# Designing a minibinder against staphylococcal immunodominant antigen B

The binder covers a surface of Staphylococcus immunodominant antigen B that combines a largely hydrophobic helical stretch near the N terminus, strands bearing both nonpolar and acidic side chains, and nearby loops.

Target sequence: MNKIAKVMLATSMVFGTALGVSITEGSISQNEATATTTQSSFSYYGYTADGGKFVLSQSFYNGLNSGNVTFNGIKVNSQYVAQPSVKIINDQIFQQVHGDKANSVEFDLQEHAVSLEEMRVQFGANFTYQPPIHGEKVSASDGLYEYQVGEGNIIFHMTNGYVKSVTVS

The starting design is a 76-residue minibinder with three helices.

Starting sequence: DIDLLYLHFRFGKKLVKRYKKNKKKAELAYLLFTELYQAFVKIYQENKEELGLTDDDVEEIFSKMYDMVVKEVDAQ

Modelled complex:
């Protein structure tokens, strides 16, 4: 058996487990039931692909550091109880969604909104770098840049010196 | 691990784009692909040395997982 066929057979054995999972409707009740704490929080509403400068803001950094970020009414933290559910609101993809909580969110930014240099100024030099798999590198700096920011995690997908997309968890 | 995440971004976005006119299918497609992705990551991590997969092999596997998801979602 060739190695790809062997892997596909084994991988496909879990396929269909999620088919019994209910699909969440696209509408979400806007609930501001944010934990009342003295710690920082950050909330974003709307679309991200026509902007993105908010990721460089100190308020976003502080919210991420405290594990208190919300996108379009969905609270995002990798420690929330996970469910096998995906929700798409505007141009953001939320994973492991349970009610108004998700373990992660992925979104695109506007082209050229955030540069590699701007990212490094705000988030620093202590990232984990992963180059693109399979010679897709257009620029020497292409790849994934991961920061652990206190309680939060952010991954920047860098293409040609600019952030293409972001994953927050 | 983060290396495989790059491919998850690429193919996951292709699925969302493919089903952009049907949000429920887009959500199901992304969920099913993520399930396959997580299973593959586990197999890969546990058997990396024995499997000897090249970058091209890994990309082919992701393409096959994408095709499996499309076939299933289109049947819904």
């Amino acid at each position: 058996m060739n190695k790809i066929a062997k892997v596909m057979l084994a991988t496909s054995m879990v396929f269909g487990t999620a088919l019994g999972v209910s699909i969440t409707e696209g509408s979400i009740s806007q609930n501001e039931a944010t934990a009342t704490t003295t710690q920082s929080s950050f909330s974003y509403y709307g679309y991200t692909a026509d902007g993105g400068k908010f990721v460089l803001s100190q308020s976003f950094y502080n919210g991420l550091n405290s594990g208190n970020v919300t996108f379009n009414g969905i609270k995002v933290n990798s420690q929330y109880v996970a469910q096998p559910s995906v929700k798409i609101i505007n141009d953001q993809i939320f994973q492991q969604v349970h009610g108004d909580k998700a373990n992660s969110v992925e979104f695109d930014l506007q082209e050229h909104a955030v540069s590699l240099e701007e990212m490094r100024v705000q988030f620093g030099a202590n990232f984990t770098y992963q180059p693109p798999i399979h010679g897709e590198k257009v620029s020497a700096s292409d790849g994934l840049y991961e920061y652990q920011v206190g309680e939060g995690n952010i991954i920047f997908h860098m293409t040609n010196g600019y952030v293409k997309s972001v994953t927050v968890s | 691990d983060i290396d495989l995440l790059y491919l998850h971004f690429r193919f996951g976005k292709k699925l969302v784009k493919r089903y952009k006119k049907n949000k429920k299918k887009a959500e199901l497609a992304y969920l099913l692909f993520t399930e396959l992705y997580q299973a593959f990551v586990k197999i890969y991590q546990e058997n990396k040395e024995e499997l000897g997969l090249t970058d091209d092999d890994v990309e082919e596997i992701f393409s096959k997982m994408y095709d499996m998801v499309v076939k299933e979602v289109d049947a819904q």

No binder described here has been made or assayed; structures and outcomes alike are computed. Each round mutates the reference, meaning the best design so far, and is compared with it. Mutations always refer to the binder.

1. Q: What does E59Y do in helix 3, where the glutamate hydrogen-bonds to target H134 but lies near the like-charged target E136? A: Predicted binding is about the same, and the start remains the reference. The tyrosine finds no lasting partner, so relief from repulsion may offset the lost hydrogen bond.

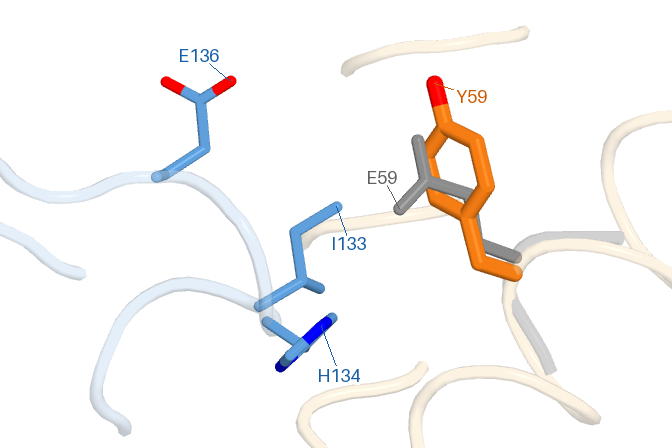
E59Y near target I133, H134 and E136, with the old side chain gray, the new one orange and target residues blue. The close-ups each come from a single predicted structure, whose polar contacts are dashed; the text counts only contacts that most of the models share.

2. Q: How does L5I/L31Y fare, given that binder L5 in helix 1 touches target L144, and binder L31 in helix 2 meets target P84 and V86? A: The pair is predicted to diminish binding and is dropped. Both positions keep their partners and the tyrosine adds target A18, but binder F9 loses target L144. Altered side-chain shape may disturb the fit, though either mutation could be responsible.

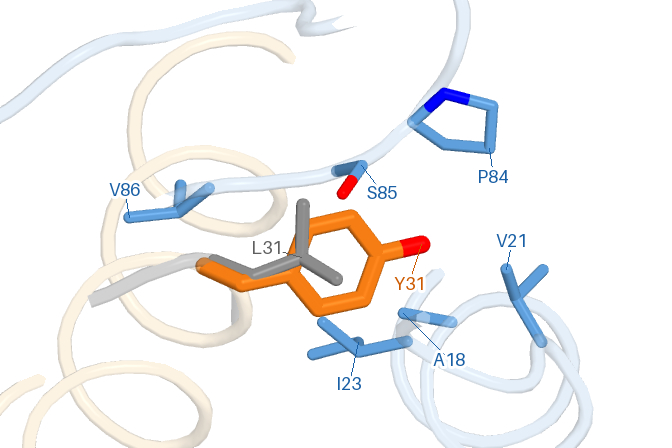
L31Y among target A18, P84, S85 and V86.

3. Q: Binder K64 in helix 3 lies against target I4 and M8. What follows from K64L? A: Expected affinity hardly moves, so the lysine stays. Leucine touches only target M8, and the lysine's long carbon chain may already supply the nonpolar contact this spot can use.

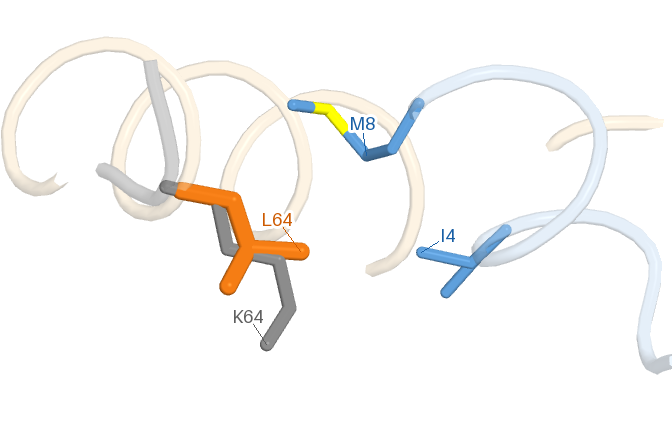
K64L beside target I4 and M8.

4. Q: What about Y30A/D57E? Binder Y30 in helix 2 covers target V86, I93 and Q95 and hydrogen-bonds to E106, while binder D57 in helix 3 forms a salt bridge with target K3 and touches I4. A: This variant is predicted to bind more weakly and is set aside. The glutamate preserves the salt bridge, whereas alanine only grazes target V86. Losing the tyrosine's ring and hydroxyl is the likelier cause, although the round does not isolate it.

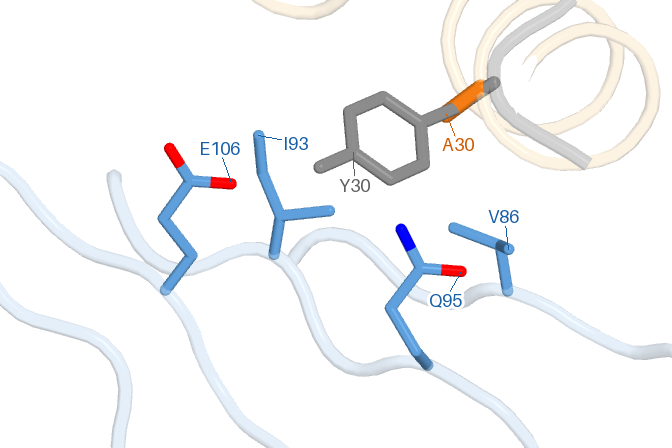
Y30A with target V86, I93, Q95 and E106.

5. Q: In helix 2, binder E27 lies along target V86, K87 and I88 and hydrogen-bonds to the I88 backbone, while binder L31 touches target P84 and V86. What does E27L/L31V do? A: Predicted binding is far weaker, and the reference stands. The model cannot place the binder reliably, so there are no new contacts to interpret. The missing polar group, the shorter side chain at position 31, or both may matter.

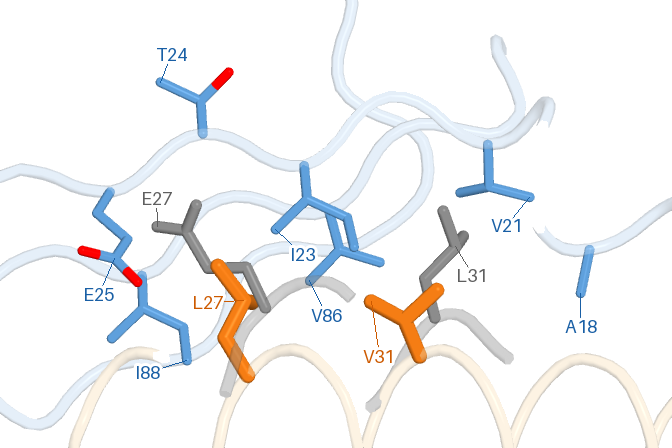
E27L/L31V near target A18, I23, V86 and I88.

6. Q: What happens with E27V alone, replacing the glutamate that bonds to the backbone of target I88? A: It is strongly disfavored by the calculation, and the glutamate stays. Again no dependable binding arrangement emerges, this time with binder L31 intact. Neither valine nor leucine has a side chain that can hydrogen-bond, which suggests that the glutamate anchors helix 2 to the target strand.

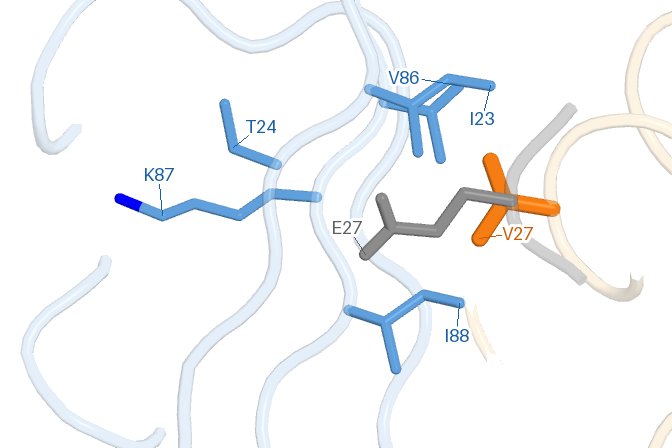
E27V near target V86, K87 and I88.

7. Q: Binder Y6 in helix 1 sits against target P132, L144 and H157. How does Y6W compare? A: It is predicted to boost binding and becomes the reference. Tryptophan keeps those partners, reaches target G143 and E136, and hydrogen-bonds to E136, against which binder R10 now also rests. The larger ring probably fills the space between loop and strands better, with its NH available to the carboxylate.

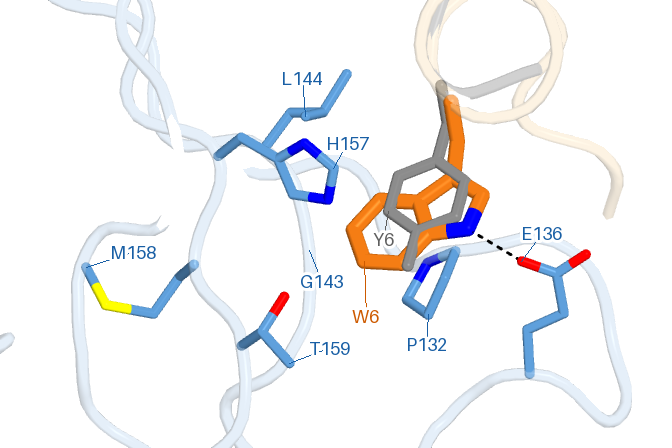
Y6W among target P132, E136, G143, L144 and H157.

8. Q: In the binder's opening loop, D3 touches target Q130. What does lengthening it through D3E achieve? A: The calculation shows no clear preference, so the mutation is not kept. Glutamate touches the same residue, and extra reach with the same charge seems to add nothing.

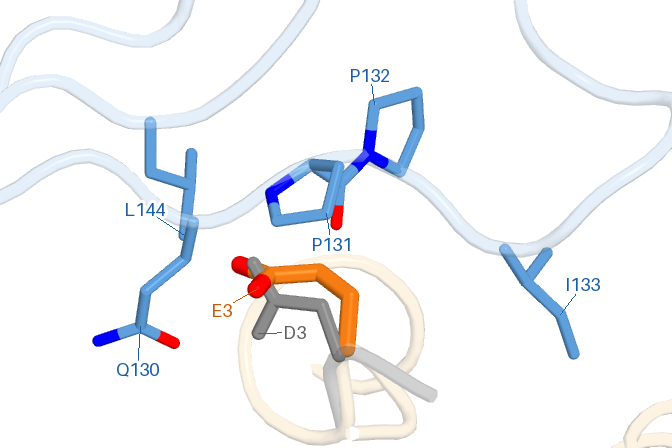
D3E beside target Q130, P131, P132 and I133.

9. Q: What if D3N places an amide against target Q130 instead? A: The design is predicted to bind more tightly and takes over as the reference. Asparagine hydrogen-bonds to the backbone of target Q130 and P131, while target I133 gains contact with binder W6 and loses it with binder D55. An amide can donate hydrogen bonds to backbone carbonyls, which plausibly explains its advantage over both acidic residues.

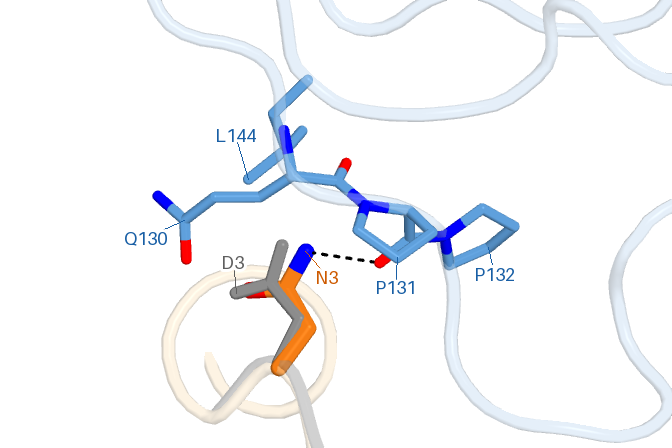
D3N beside target Q130, P131, P132 and L144.

10. Q: Binder R10 in helix 1 forms a salt bridge with target E136. What is the effect of R10Y? A: Predicted binding is essentially unchanged, and the reference keeps arginine. Tyrosine makes no persistent contact, and binder W6 loses both target G143 and its hydrogen bond to E136. The contacts do not explain why these losses cost so little.

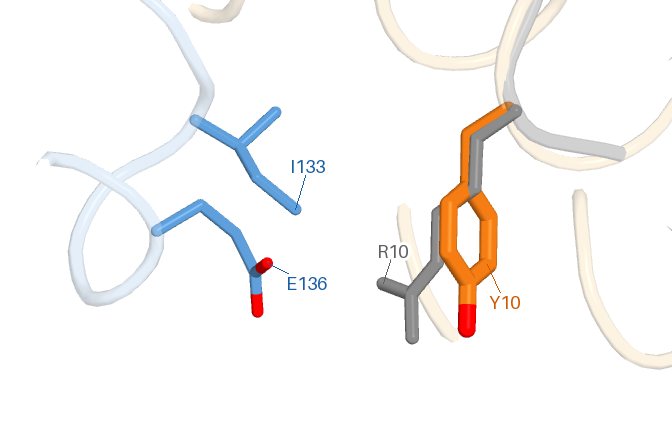
R10Y near target I133 and E136.

11. Q: How does L32F fare in helix 2, where leucine meets target F15, A18 and L19? A: Expected affinity stays level, and leucine is retained. Phenylalanine only brushes target F15, but binder E35 and A39 gain contact with that residue. Packing along the target helix appears to be redistributed with little net effect.

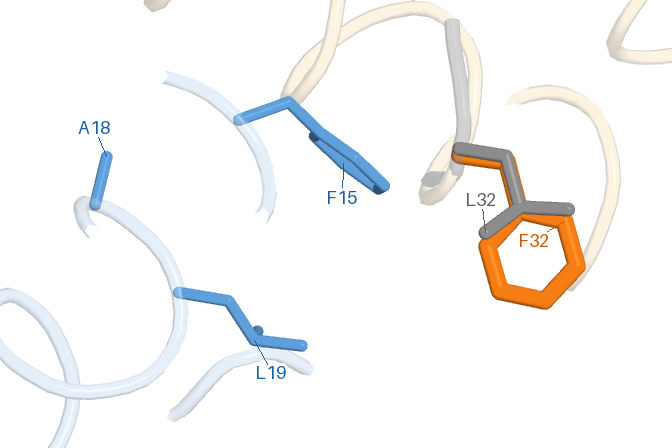
L32F facing target F15, A18 and L19.

12. Q: Binder W6 now touches target P132, I133, G143 and L144 and hydrogen-bonds to E136, while binder L36 in helix 2 meets target T11 and F15. What does W6Y/L36A do? A: The calculation rates it about equal, leaving the reference in place. Tyrosine occupies much the same site without the hydrogen bond, and alanine skims target T11, V14 and F15. Given round 7, the mutations may offset each other, but the contacts do not show how.

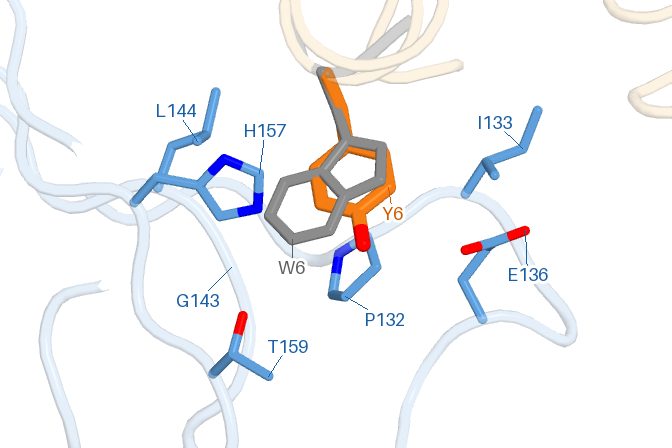
W6Y among target P132, I133, E136, L144 and H157.

13. Q: What follows when D57R reverses the charge of the aspartate that pairs with target K3 and touches I4? A: Predicted binding changes little, and the mutation is not adopted. The binder shifts, arginine has no regular partner, and binder L32 and L36 lose some contact with the target helix. The salt bridge therefore seems dispensable.

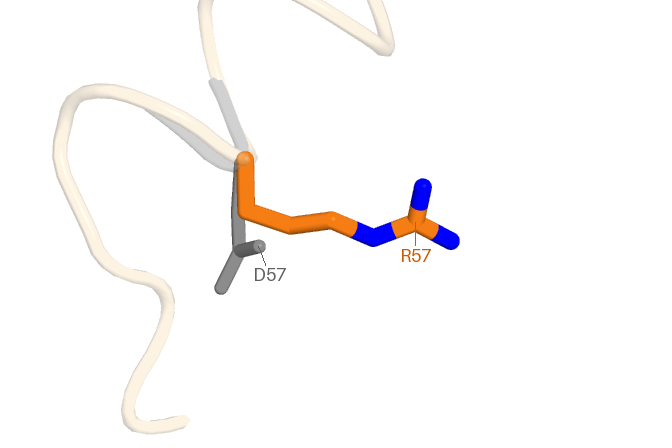
D57R, with the old binder superimposed on the new pose and no target residue near enough to draw.

14. Q: Binder E35 in helix 2 touches target A18, while binder D55 in helix 3 has no stable contact in the reference. How does E35L/D55E compare? A: The pair is expected to enhance affinity, and both mutations enter the reference. Leucine settles against target F15 and P84, and the new glutamate reaches target I133 and H134, hydrogen-bonding to the histidine's backbone and side chain. A better hydrophobic match and a longer polar reach could each help, but their shares cannot be separated.

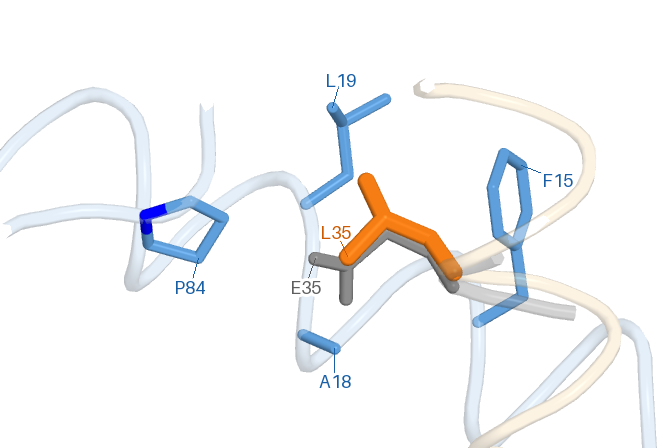
E35L with target F15, A18, L19 and P84.

15. Q: Binder L32 now touches only target F15. What does L32M change? A: Modelled binding is much the same, so leucine stays. Methionine also rests on target F15, and together with round 11 this suggests that the position accepts various hydrophobic shapes.

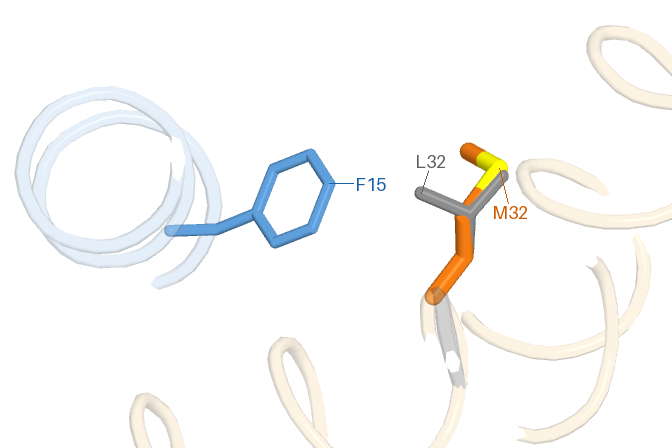
L32M beside target F15.

16. Q: What does N3L/L36R do, given that binder N3 bonds to the backbone of target Q130 and P131, and binder L36 lies against target F15? A: It is expected to reduce affinity sharply and is discarded. Leucine touches target I133 but loses the backbone bonds, while arginine remains against target F15. Those lost bonds and a charge on a hydrophobic surface are both plausible causes, and neither is tested alone.

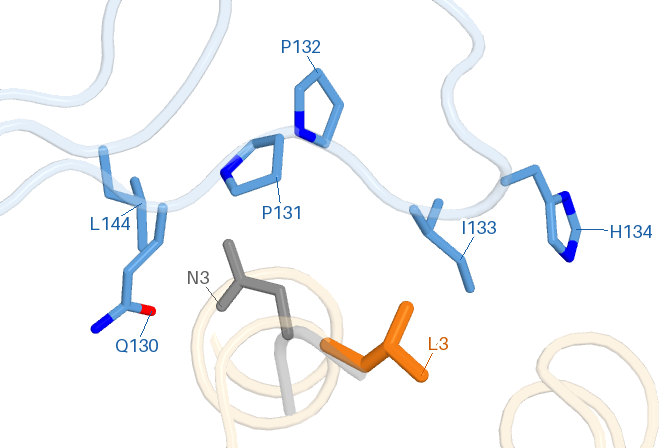
N3L near target Q130, P131, P132 and I133.

The best design overall is the reference from round 14, carrying D3N/Y6W/E35L/D55E. Its predicted binding is far stronger than that of the start, and its interface is modelled with confidence.

Final sequence: DINLLWLHFRFGKKLVKRYKKNKKKAELAYLLFTLLYQAFVKIYQENKEELGLTEDDVEEIFSKMYDMVVKEVDAQ

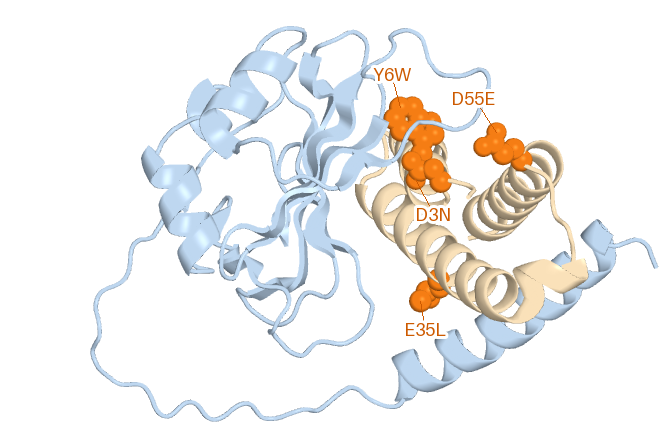
The final complex, with the target pale blue, the binder pale orange and side chains that differ from the start as orange spheres.

Along the target's strands, the predictions favor glutamate at binder position 27, bonded to the backbone of target I88. They also support keeping binder Y30 over target V86, I93 and Q95, and binder L31 beside target P84, although that evidence comes from paired mutations. At the target loop following Q130, they favor asparagine at binder position 3 as a hydrogen-bond donor and tryptophan at position 6 as a broad aromatic surface. Leucine at binder position 35, against target F15, and glutamate at 55, reaching target H134, are favored as a pair.

The clearest things to avoid, by these predictions, are an aliphatic residue at binder position 27 and the combination of leucine at 3 with arginine at 36. The substitutions tried alone at binder positions 10, 32, 57, 59 and 64 make little computed difference, even when they remove a salt bridge. Overall, the predictions favor polar side chains that reach the target's backbone, supported by aromatic and aliphatic side chains fitted to its nonpolar patches.